Side-chain swaps in a minibinder against a bacterial ferredoxin

A tyrosine on one helix of the target, a bacterial ferredoxin, was the most distinctive residue of the binding site. It lay near a pair of prolines, among alanines and charged side chains. The structures were computed rather than measured, and every effect was inferred by comparing predicted interfaces.

The target sequence was: MPDAVSLDLRQAQRSKAEAIGVPATRRHIFLCCDQARPKCCDRDRSIAAWDYLKARLLALGLADQGGVARTKANCLRICAGGPIALVYPEGVWYGACDPPVLEQIIQQHLIGGQVVHAHAIAVQPLTGSDAQCTV

The starting binder, of 75 residues, was: GDEDEDEDDDDDDDDDDAEYNKAFAPIADKFIKAYFAALAKAKNGDKEAREEARKNFENFFADYRKLRKEFRNSG

A model of the two together, with the target as the first chain:
Amino acid sequence: MPDAVSLDLRQAQRSKAEAIGVPATRRHIFLCCDQARPKCCDRDRSIAAWDYLKARLLALGLADQGGVARTKANCLRICAGGPIALVYPEGVWYGACDPPVLEQIIQQHLIGGQVVHAHAIAVQPLTGSDAQCTV
Amino acid sequence: GDEDEDEDDDDDDDDDDAEYNKAFAPIADKFIKAYFAALAKAKNGDKEAREEARKNFENFFADYRKLRKEFRNSG
Repeated sequence: MPDAVSLDLRQAQRSKAEAIGVPATRRHIFLCCDQARPKCCDRDRSIAAWDYLKARLLALGLADQGGVARTKANCLRICAGGPIALVYPEGVWYGACDPPVLEQIIQQHLIGGQVVHAHAIAVQPLTGSDAQCTV
Repeated sequence: GDEDEDEDDDDDDDDDDAEYNKAFAPIADKFIKAYFAALAKAKNGDKEAREEARKNFENFFADYRKLRKEFRNSG
């Protein structure tokens, strides 16, 4: 049962979602990095990859209102050959995602809509039909 | 967030560290320019372009480690 405090919280949440570009999102990249107990690659390599991704998405106008959401993930459960990236909605899992590979993903997949097969571990698109949930 | 396991690098969003981000941006820009220059050479069949691309990444990582060390030394 919402009250005035709940409505204020929801408005603040919506304002933050607008600020980080949720309504404009066309693709979402998750990067396995900064693990306290690194398994997929050295921690400093993964943090460098994350910082590169943030900087590039911002510089290209893709961050926030530019259609690409990003999330730092502690673990994507593929614990070798990292950094590991995952891009939706195409459901593409990428390995060895240091800046050179990340730049290919940015240019070909995040901008161009094409899977970078040379670095893809797996491709499994999610089927998101609300018709199944509303029936 | 300051309650997590390490409390230093587990902050989900580093966008608030404007001083670090400003210092990092030139390192990324330097790599990007070198990356695309090497890629163009590789498309033209330059056999040394692939080795140049690998060295560009090594240089990026060296620059990154130096920057990170400088920002951590403030603690």

The binder had a long acidic opening stretch and met the target mainly through its second and third helices. Its Phe24, Ala28, Phe31, Ile32 and Phe60 surrounded the target's Tyr52. Each trial altered the baseline, meaning the best design so far, and was compared with it. All swaps were in the binder.

In the first trial, Asp14→Ser + Phe24→Trp + Tyr35→Phe, predicted binding deteriorated sharply. On the second helix, Asp14 had formed a salt bridge with the target's Lys54, Phe24 had rested against Asp51, Tyr52 and Ala55, and Tyr35 against Pro100 and Glu103. The variant could not be placed reliably. Tryptophan may have been too bulky, but the swaps could not be judged separately.

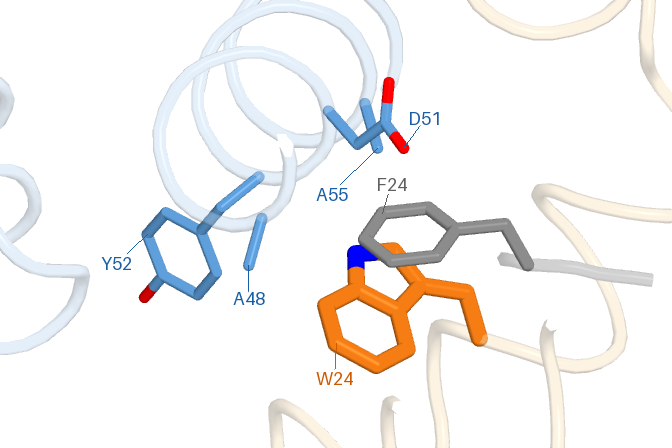
Phe24→Trp near the target's Asp51, Tyr52 and Ala55, with the old side chain gray, the new one orange and target residues blue. Dashes in these pictures mark polar contacts in a single prediction; the discussion ignores those that don't recur across predictions.

The Ala18→Leu variant seemed, in the model, to bind less strongly than the baseline. Neither residue at this second-helix position made lasting contact with the target. Elsewhere, the binder's Phe36 lost the target's Gln107, and Phe57 lost Pro100, so any effect was probably indirect.

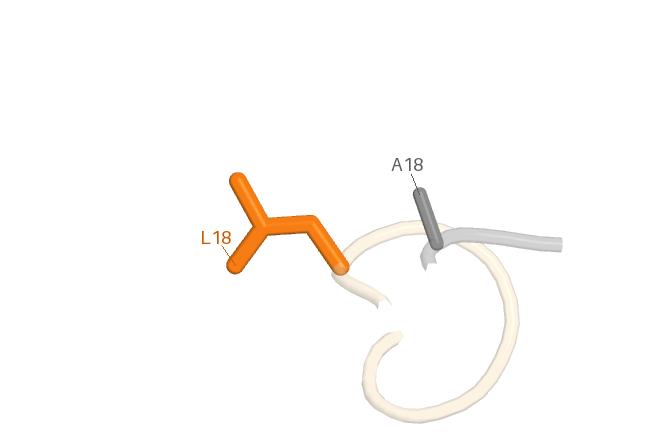
Ala18→Leu, with no target residue close enough to draw.

Asp10→Arg was modeled next and appeared to leave binding unaffected. The swap reversed a charge in an acidic loop, but neither side chain engaged the target. The binder's Tyr35 lost contact with the target's Pro100 at no evident cost.

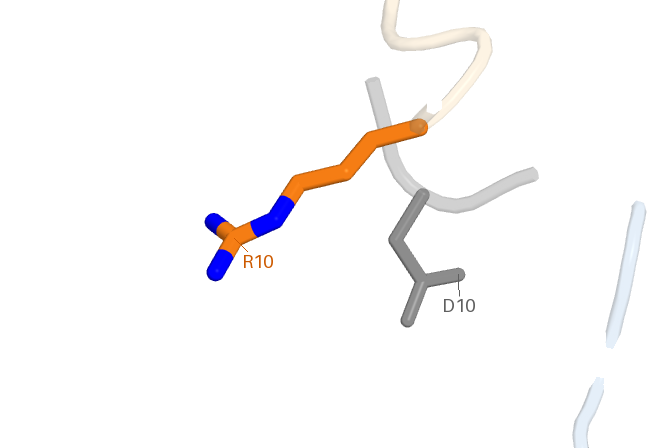
Asp10→Arg, with the old binder laid onto the new pose and no target residue in range.

In the model, Asp14→Glu left the binder no better or worse at binding. The longer acid formed a salt bridge with the target's Arg70 in place of Lys54, and one ion pair presumably substituted for the other.

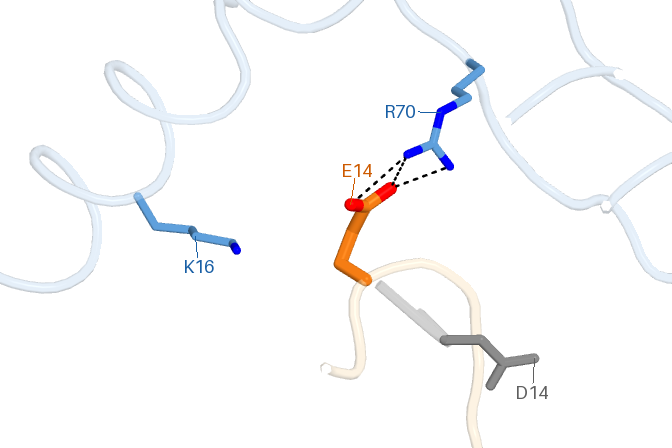
Asp14→Glu near the target's Lys16 and Arg70, with the old binder laid onto the new pose.

For Phe31→Lys, predicted binding fell steeply. The phenylalanine, on the second helix, had lain against the target's Tyr52, Pro99 and Pro100, whereas the lysine variant found no dependable position. Proline rings offer a good nonpolar surface for an aromatic side chain, and a flexible, charged one probably suited them poorly.

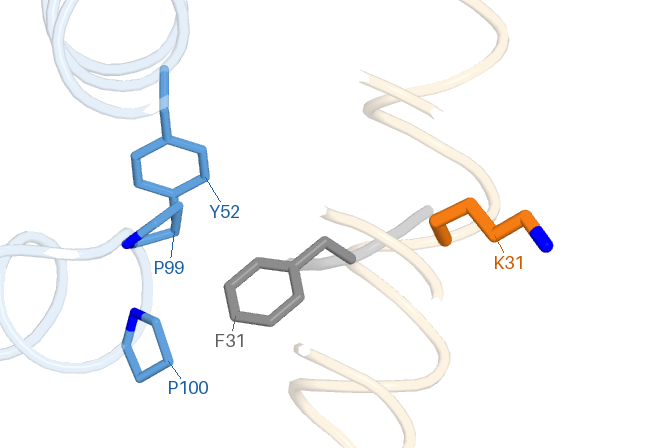
Phe31→Lys laid onto the earlier pose, beside the target's Tyr52, Pro99 and Pro100.

The Asp11→Pro + Phe31→Tyr + Arg65→Glu variant was predicted to bind more weakly than the baseline. Proline gave up a glancing contact with the target's Lys72, while Tyr31 kept the partners of Phe31. On the third helix, Arg65 had formed a salt bridge with the target's Asp44, and glutamate now set like charges together. Repulsion was a plausible cause, although this trial did not isolate it.

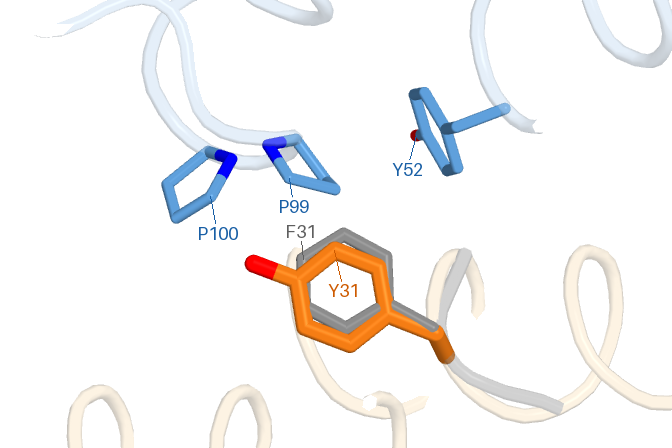
Phe31→Tyr beside the target's Tyr52, Pro99 and Pro100.

When Asp9→Met was modeled, binding appeared unaffected. The swap removed a loop charge close to the target's Asp34, and methionine found no regular partner. The binder's Asp14 also settled against the target's Lys54. The like-charge pairing had perhaps cost little, as solvent can screen charges in a loop.

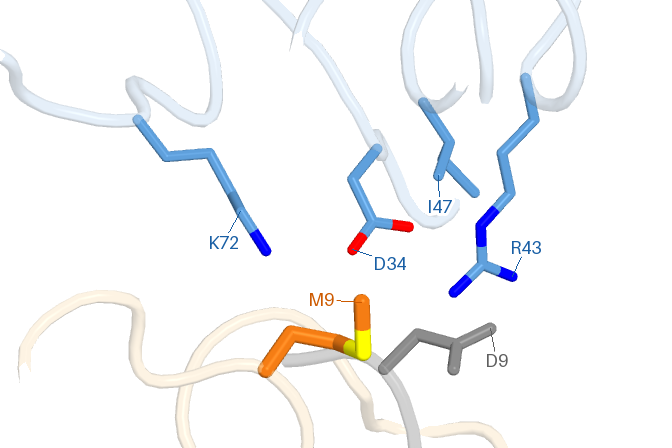
Asp9→Met with the target's Asp34, Arg43, Ile47 and Lys72.

In the model, Arg65→Tyr left the binder worse at binding. The ring leaned on the target's Asp44 but could not replace the salt bridge, and a new contact between the binder's Arg68 and the target's Ile47 did not compensate. Like the glutamate variant, this suggested that positive charge was useful here.

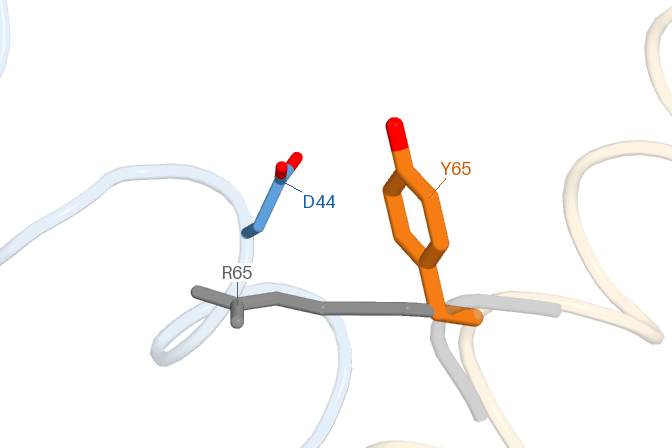
Arg65→Tyr beside the target's Asp44.

With Glu70→Ala, predicted binding persisted essentially unchanged. This third-helix position had no sustained target contact before or after, so shortening the side chain removed nothing from the interface.

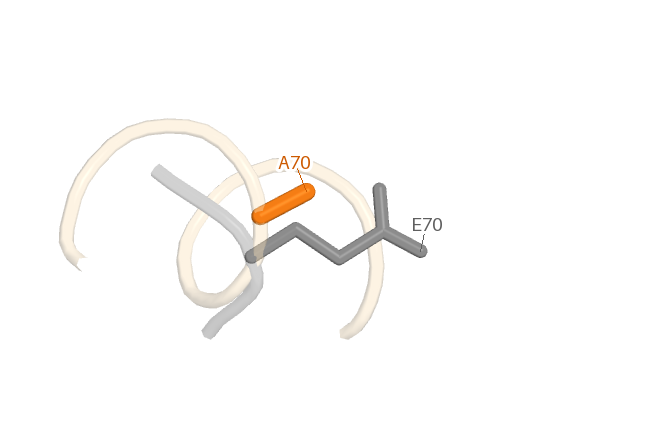
Glu70→Ala, with no target residue near enough to show.

The Asp8→Tyr + Tyr35→Glu + Arg68→Phe variant seemed to bind far less strongly than the baseline, and the model gave it no trustworthy placement. Asp8 had lacked a steady partner, and Arg68 had only brushed the target's Ile47. Replacing Tyr35 removed a ring from the target's Pro100 and may have put an acid beside Glu103, a reasonable but unproven explanation.

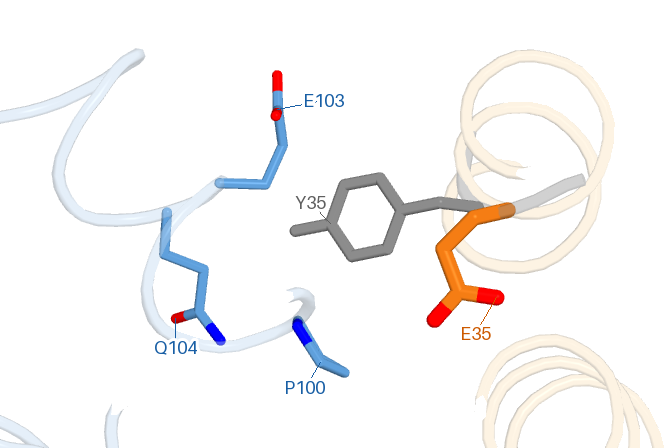
Tyr35→Glu laid onto the earlier pose, near the target's Pro100, Glu103 and Gln104.

Modeling Phe24→Trp + Tyr35→Met + Phe60→Tyr indicated severely impaired binding. All the replaced rings had touched the target, with Phe60 reaching from the third helix to Tyr52 and Pro99. No convincing complex emerged. Both variants carrying Trp24 had now fared this way, but both had also lost Tyr35, so the cause remained open.

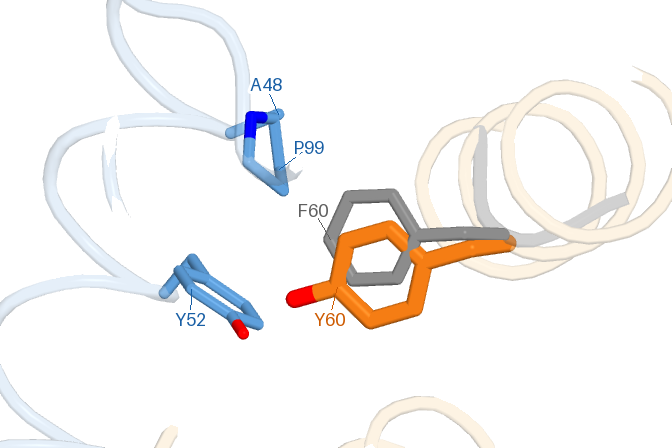
Phe60→Tyr laid onto the earlier pose, near the target's Ala48, Tyr52 and Pro99.

In the model, Phe24→Tyr + Ile32→Tyr + Arg65→Lys made the binder worse at binding. Tyr24 kept the old contacts and added a hydrogen bond to the backbone of the target's Tyr52. Position 32, however, exchanged Tyr52 for Glu103 while retaining Arg56, and Lys65 merely grazed Asp44. Either loss might have outweighed the new bond, and positive charge alone had not preserved the salt bridge.

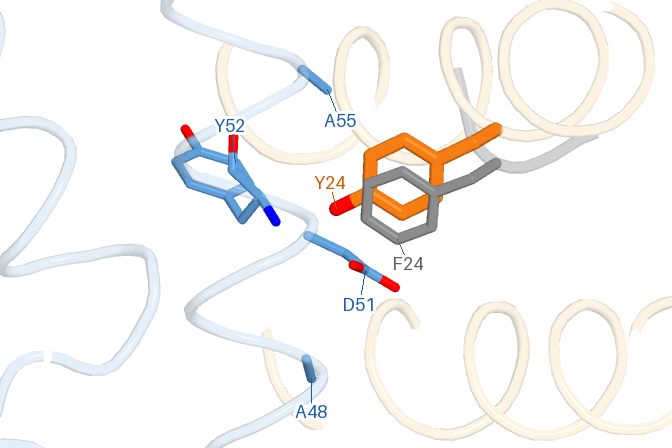
Phe24→Tyr among the target's Ala48, Asp51, Tyr52 and Ala55.

For Asp14→Ser alone, predicted binding stayed about the same. The salt bridge with the target's Lys54 dwindled to a faint touch, and the binder's Tyr35 lost Pro100. That bridge thus looked dispensable, pointing to the aromatic swaps as the likelier trouble in the first trial.

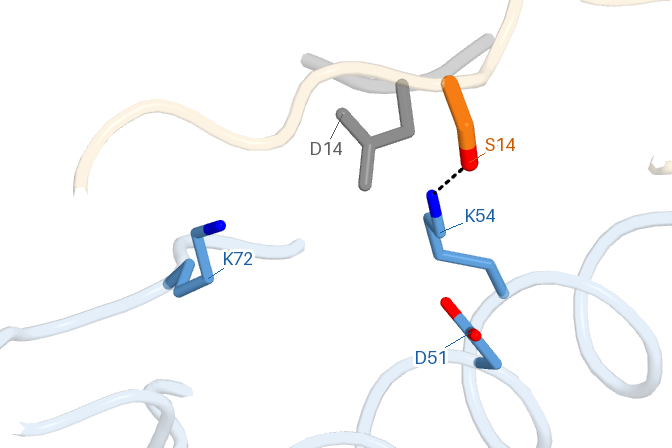
Asp14→Ser near the target's Asp51, Lys54 and Lys72.

The Phe31→Met variant was expected to bind less strongly than the baseline. Methionine retained the target's Tyr52 but neither proline, while the binder's Tyr35 lost Glu103 and Phe60 lost Tyr52. Being nonpolar was apparently insufficient here, and the broad face of a ring seemed to matter.

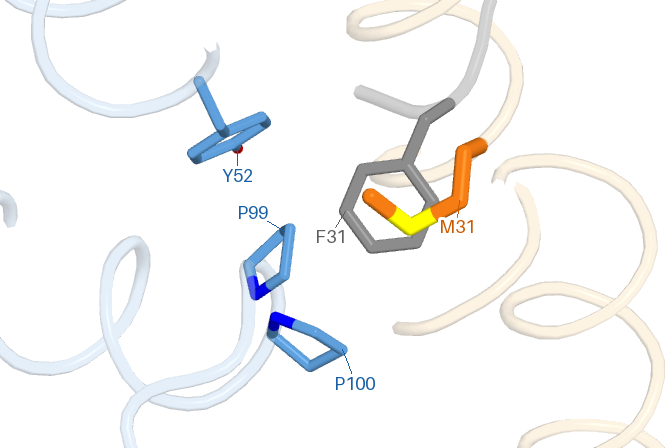
Phe31→Met beside the target's Tyr52, Pro99 and Pro100.

Ala25→Leu, when modeled, appeared to enhance binding greatly. The second-helix alanine had made no persistent contact, whereas leucine reached the target's Tyr52 and Ala55, probably covering nonpolar surface left open before. The binder also shifted. Its Asn21 gained Ala55 and its Ile32 gained both prolines, while Phe24 lost Ala55, Phe31 lost Tyr52 and Ile32 lost Arg56. The benefit may have come from both the leucine and this repositioning. The variant became the baseline.

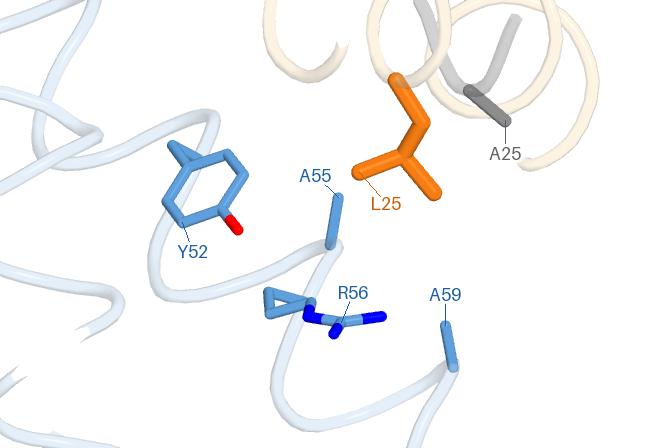
Ala25→Leu near the target's Tyr52, Ala55, Arg56 and Ala59.

In the model, Asp10→Gln left the new baseline no better or worse at binding. Like aspartate and arginine before it, glutamine found no stable partner, suggesting that charge at this loop position mattered little.

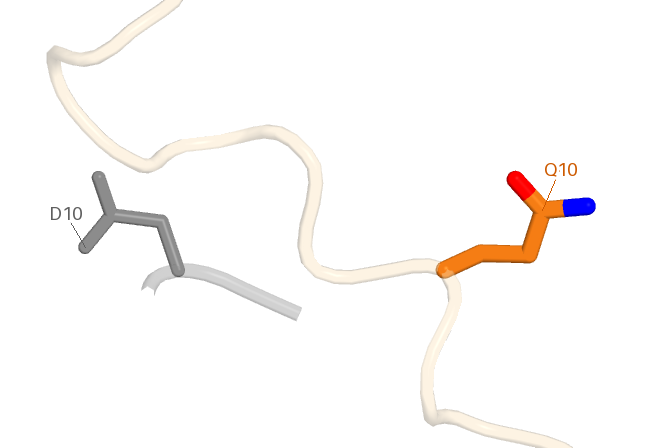
Asp10→Gln, with the old binder laid onto the new pose and no target residue nearby.

For Tyr20→Phe + Phe24→Val + Phe31→Ile, predicted binding deteriorated drastically, and the binder's placement became uncertain. Tyr20, on the second helix, had touched and hydrogen-bonded to the target's Asp51. Phe24 had covered Asp51 and Tyr52, and Phe31 the prolines. The smaller, branched replacements for these phenylalanines probably could not span the same surfaces, though no single swap could be blamed.

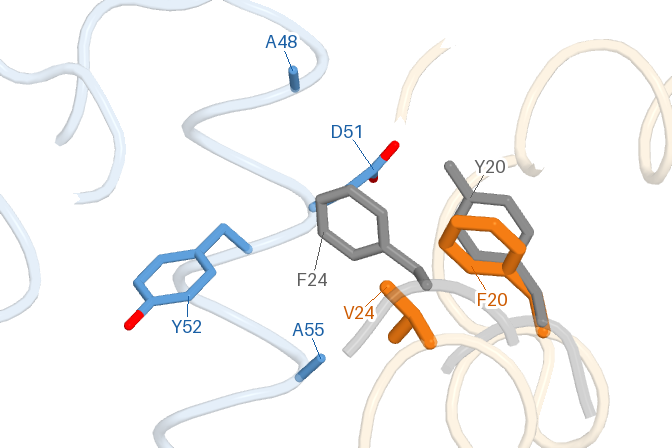
Phe24→Val + Tyr20→Phe near the target's Ala48, Asp51, Tyr52 and Ala55.

The Asp4→Glu + Tyr20→Phe + Phe24→Tyr variant seemed, in the model, to bind more strongly than the baseline, and replaced it. Position 4, in the first helix, stayed out of contact. Phe20 still lay against the target's Asp51, without the hydrogen bond. Tyr24 kept Asp51 and Tyr52 and added a hydrogen bond to the backbone of Ala48. That bond may have helped, but none of the swaps was tested alone, and Tyr24 had earlier appeared in a variant that fared worse.

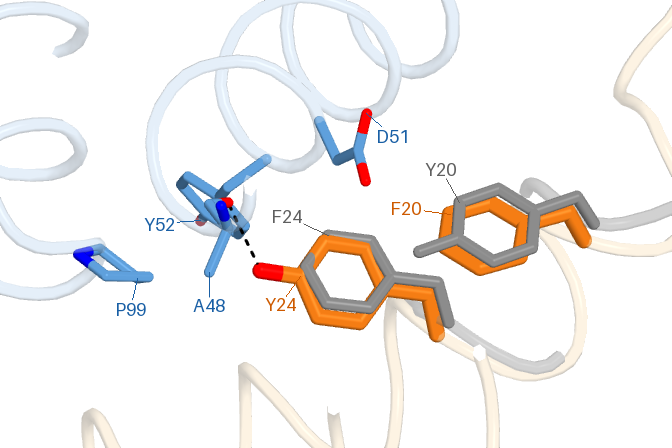
Phe24→Tyr + Tyr20→Phe near the target's Ala48, Asp51, Tyr52 and Pro99.

This design was the best overall, carrying Asp4→Glu + Tyr20→Phe + Phe24→Tyr + Ala25→Leu. It was predicted to bind far better than the starting binder, with a confidently modeled interface.

Its sequence was: GDEEEDEDDDDDDDDDDAEFNKAYLPIADKFIKAYFAALAKAKNGDKEAREEARKNFENFFADYRKLRKEFRNSG

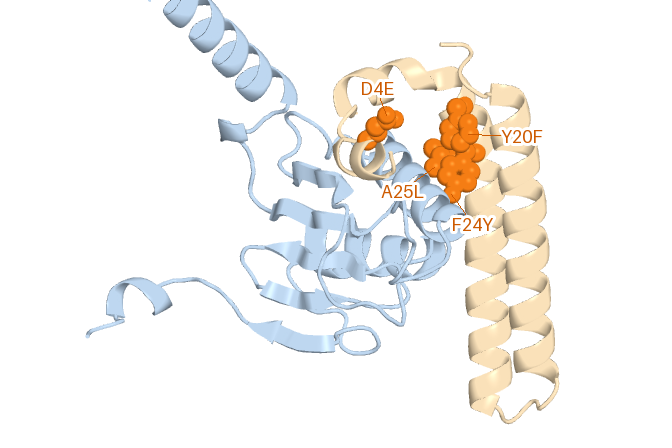
The final complex, with the target pale blue, the binder pale orange and side chains that differ from the start as orange spheres.

The predictions favored a binder that enclosed the target's Tyr52 and covered Pro99 and Pro100 with largely nonpolar side chains. Leucine at binder position 25, against Tyr52 and Ala55, had the clearest individual support. The prolines were best served by phenylalanine at 31, accompanied by Ile32, Tyr35 and Phe60. Along the target's Ala48 and Asp51, the best design placed rings at 20, 24 and 64, with hydrogen bonds from Tyr24 and Tyr64 and a salt bridge from Arg68. Arginine was preferred at 65, although its bridge to Asp44 was not among the final contacts.

The predictions argued against lysine or methionine at 31, tyrosine at 65 and leucine at 18. Less certainly, since they were tried only in combination, they also disfavored tryptophan or valine at 24, replacement of Tyr35, and an acid facing the target's Asp44. Single swaps of the acidic residues at 9, 10, 14 and 70 made little predicted difference.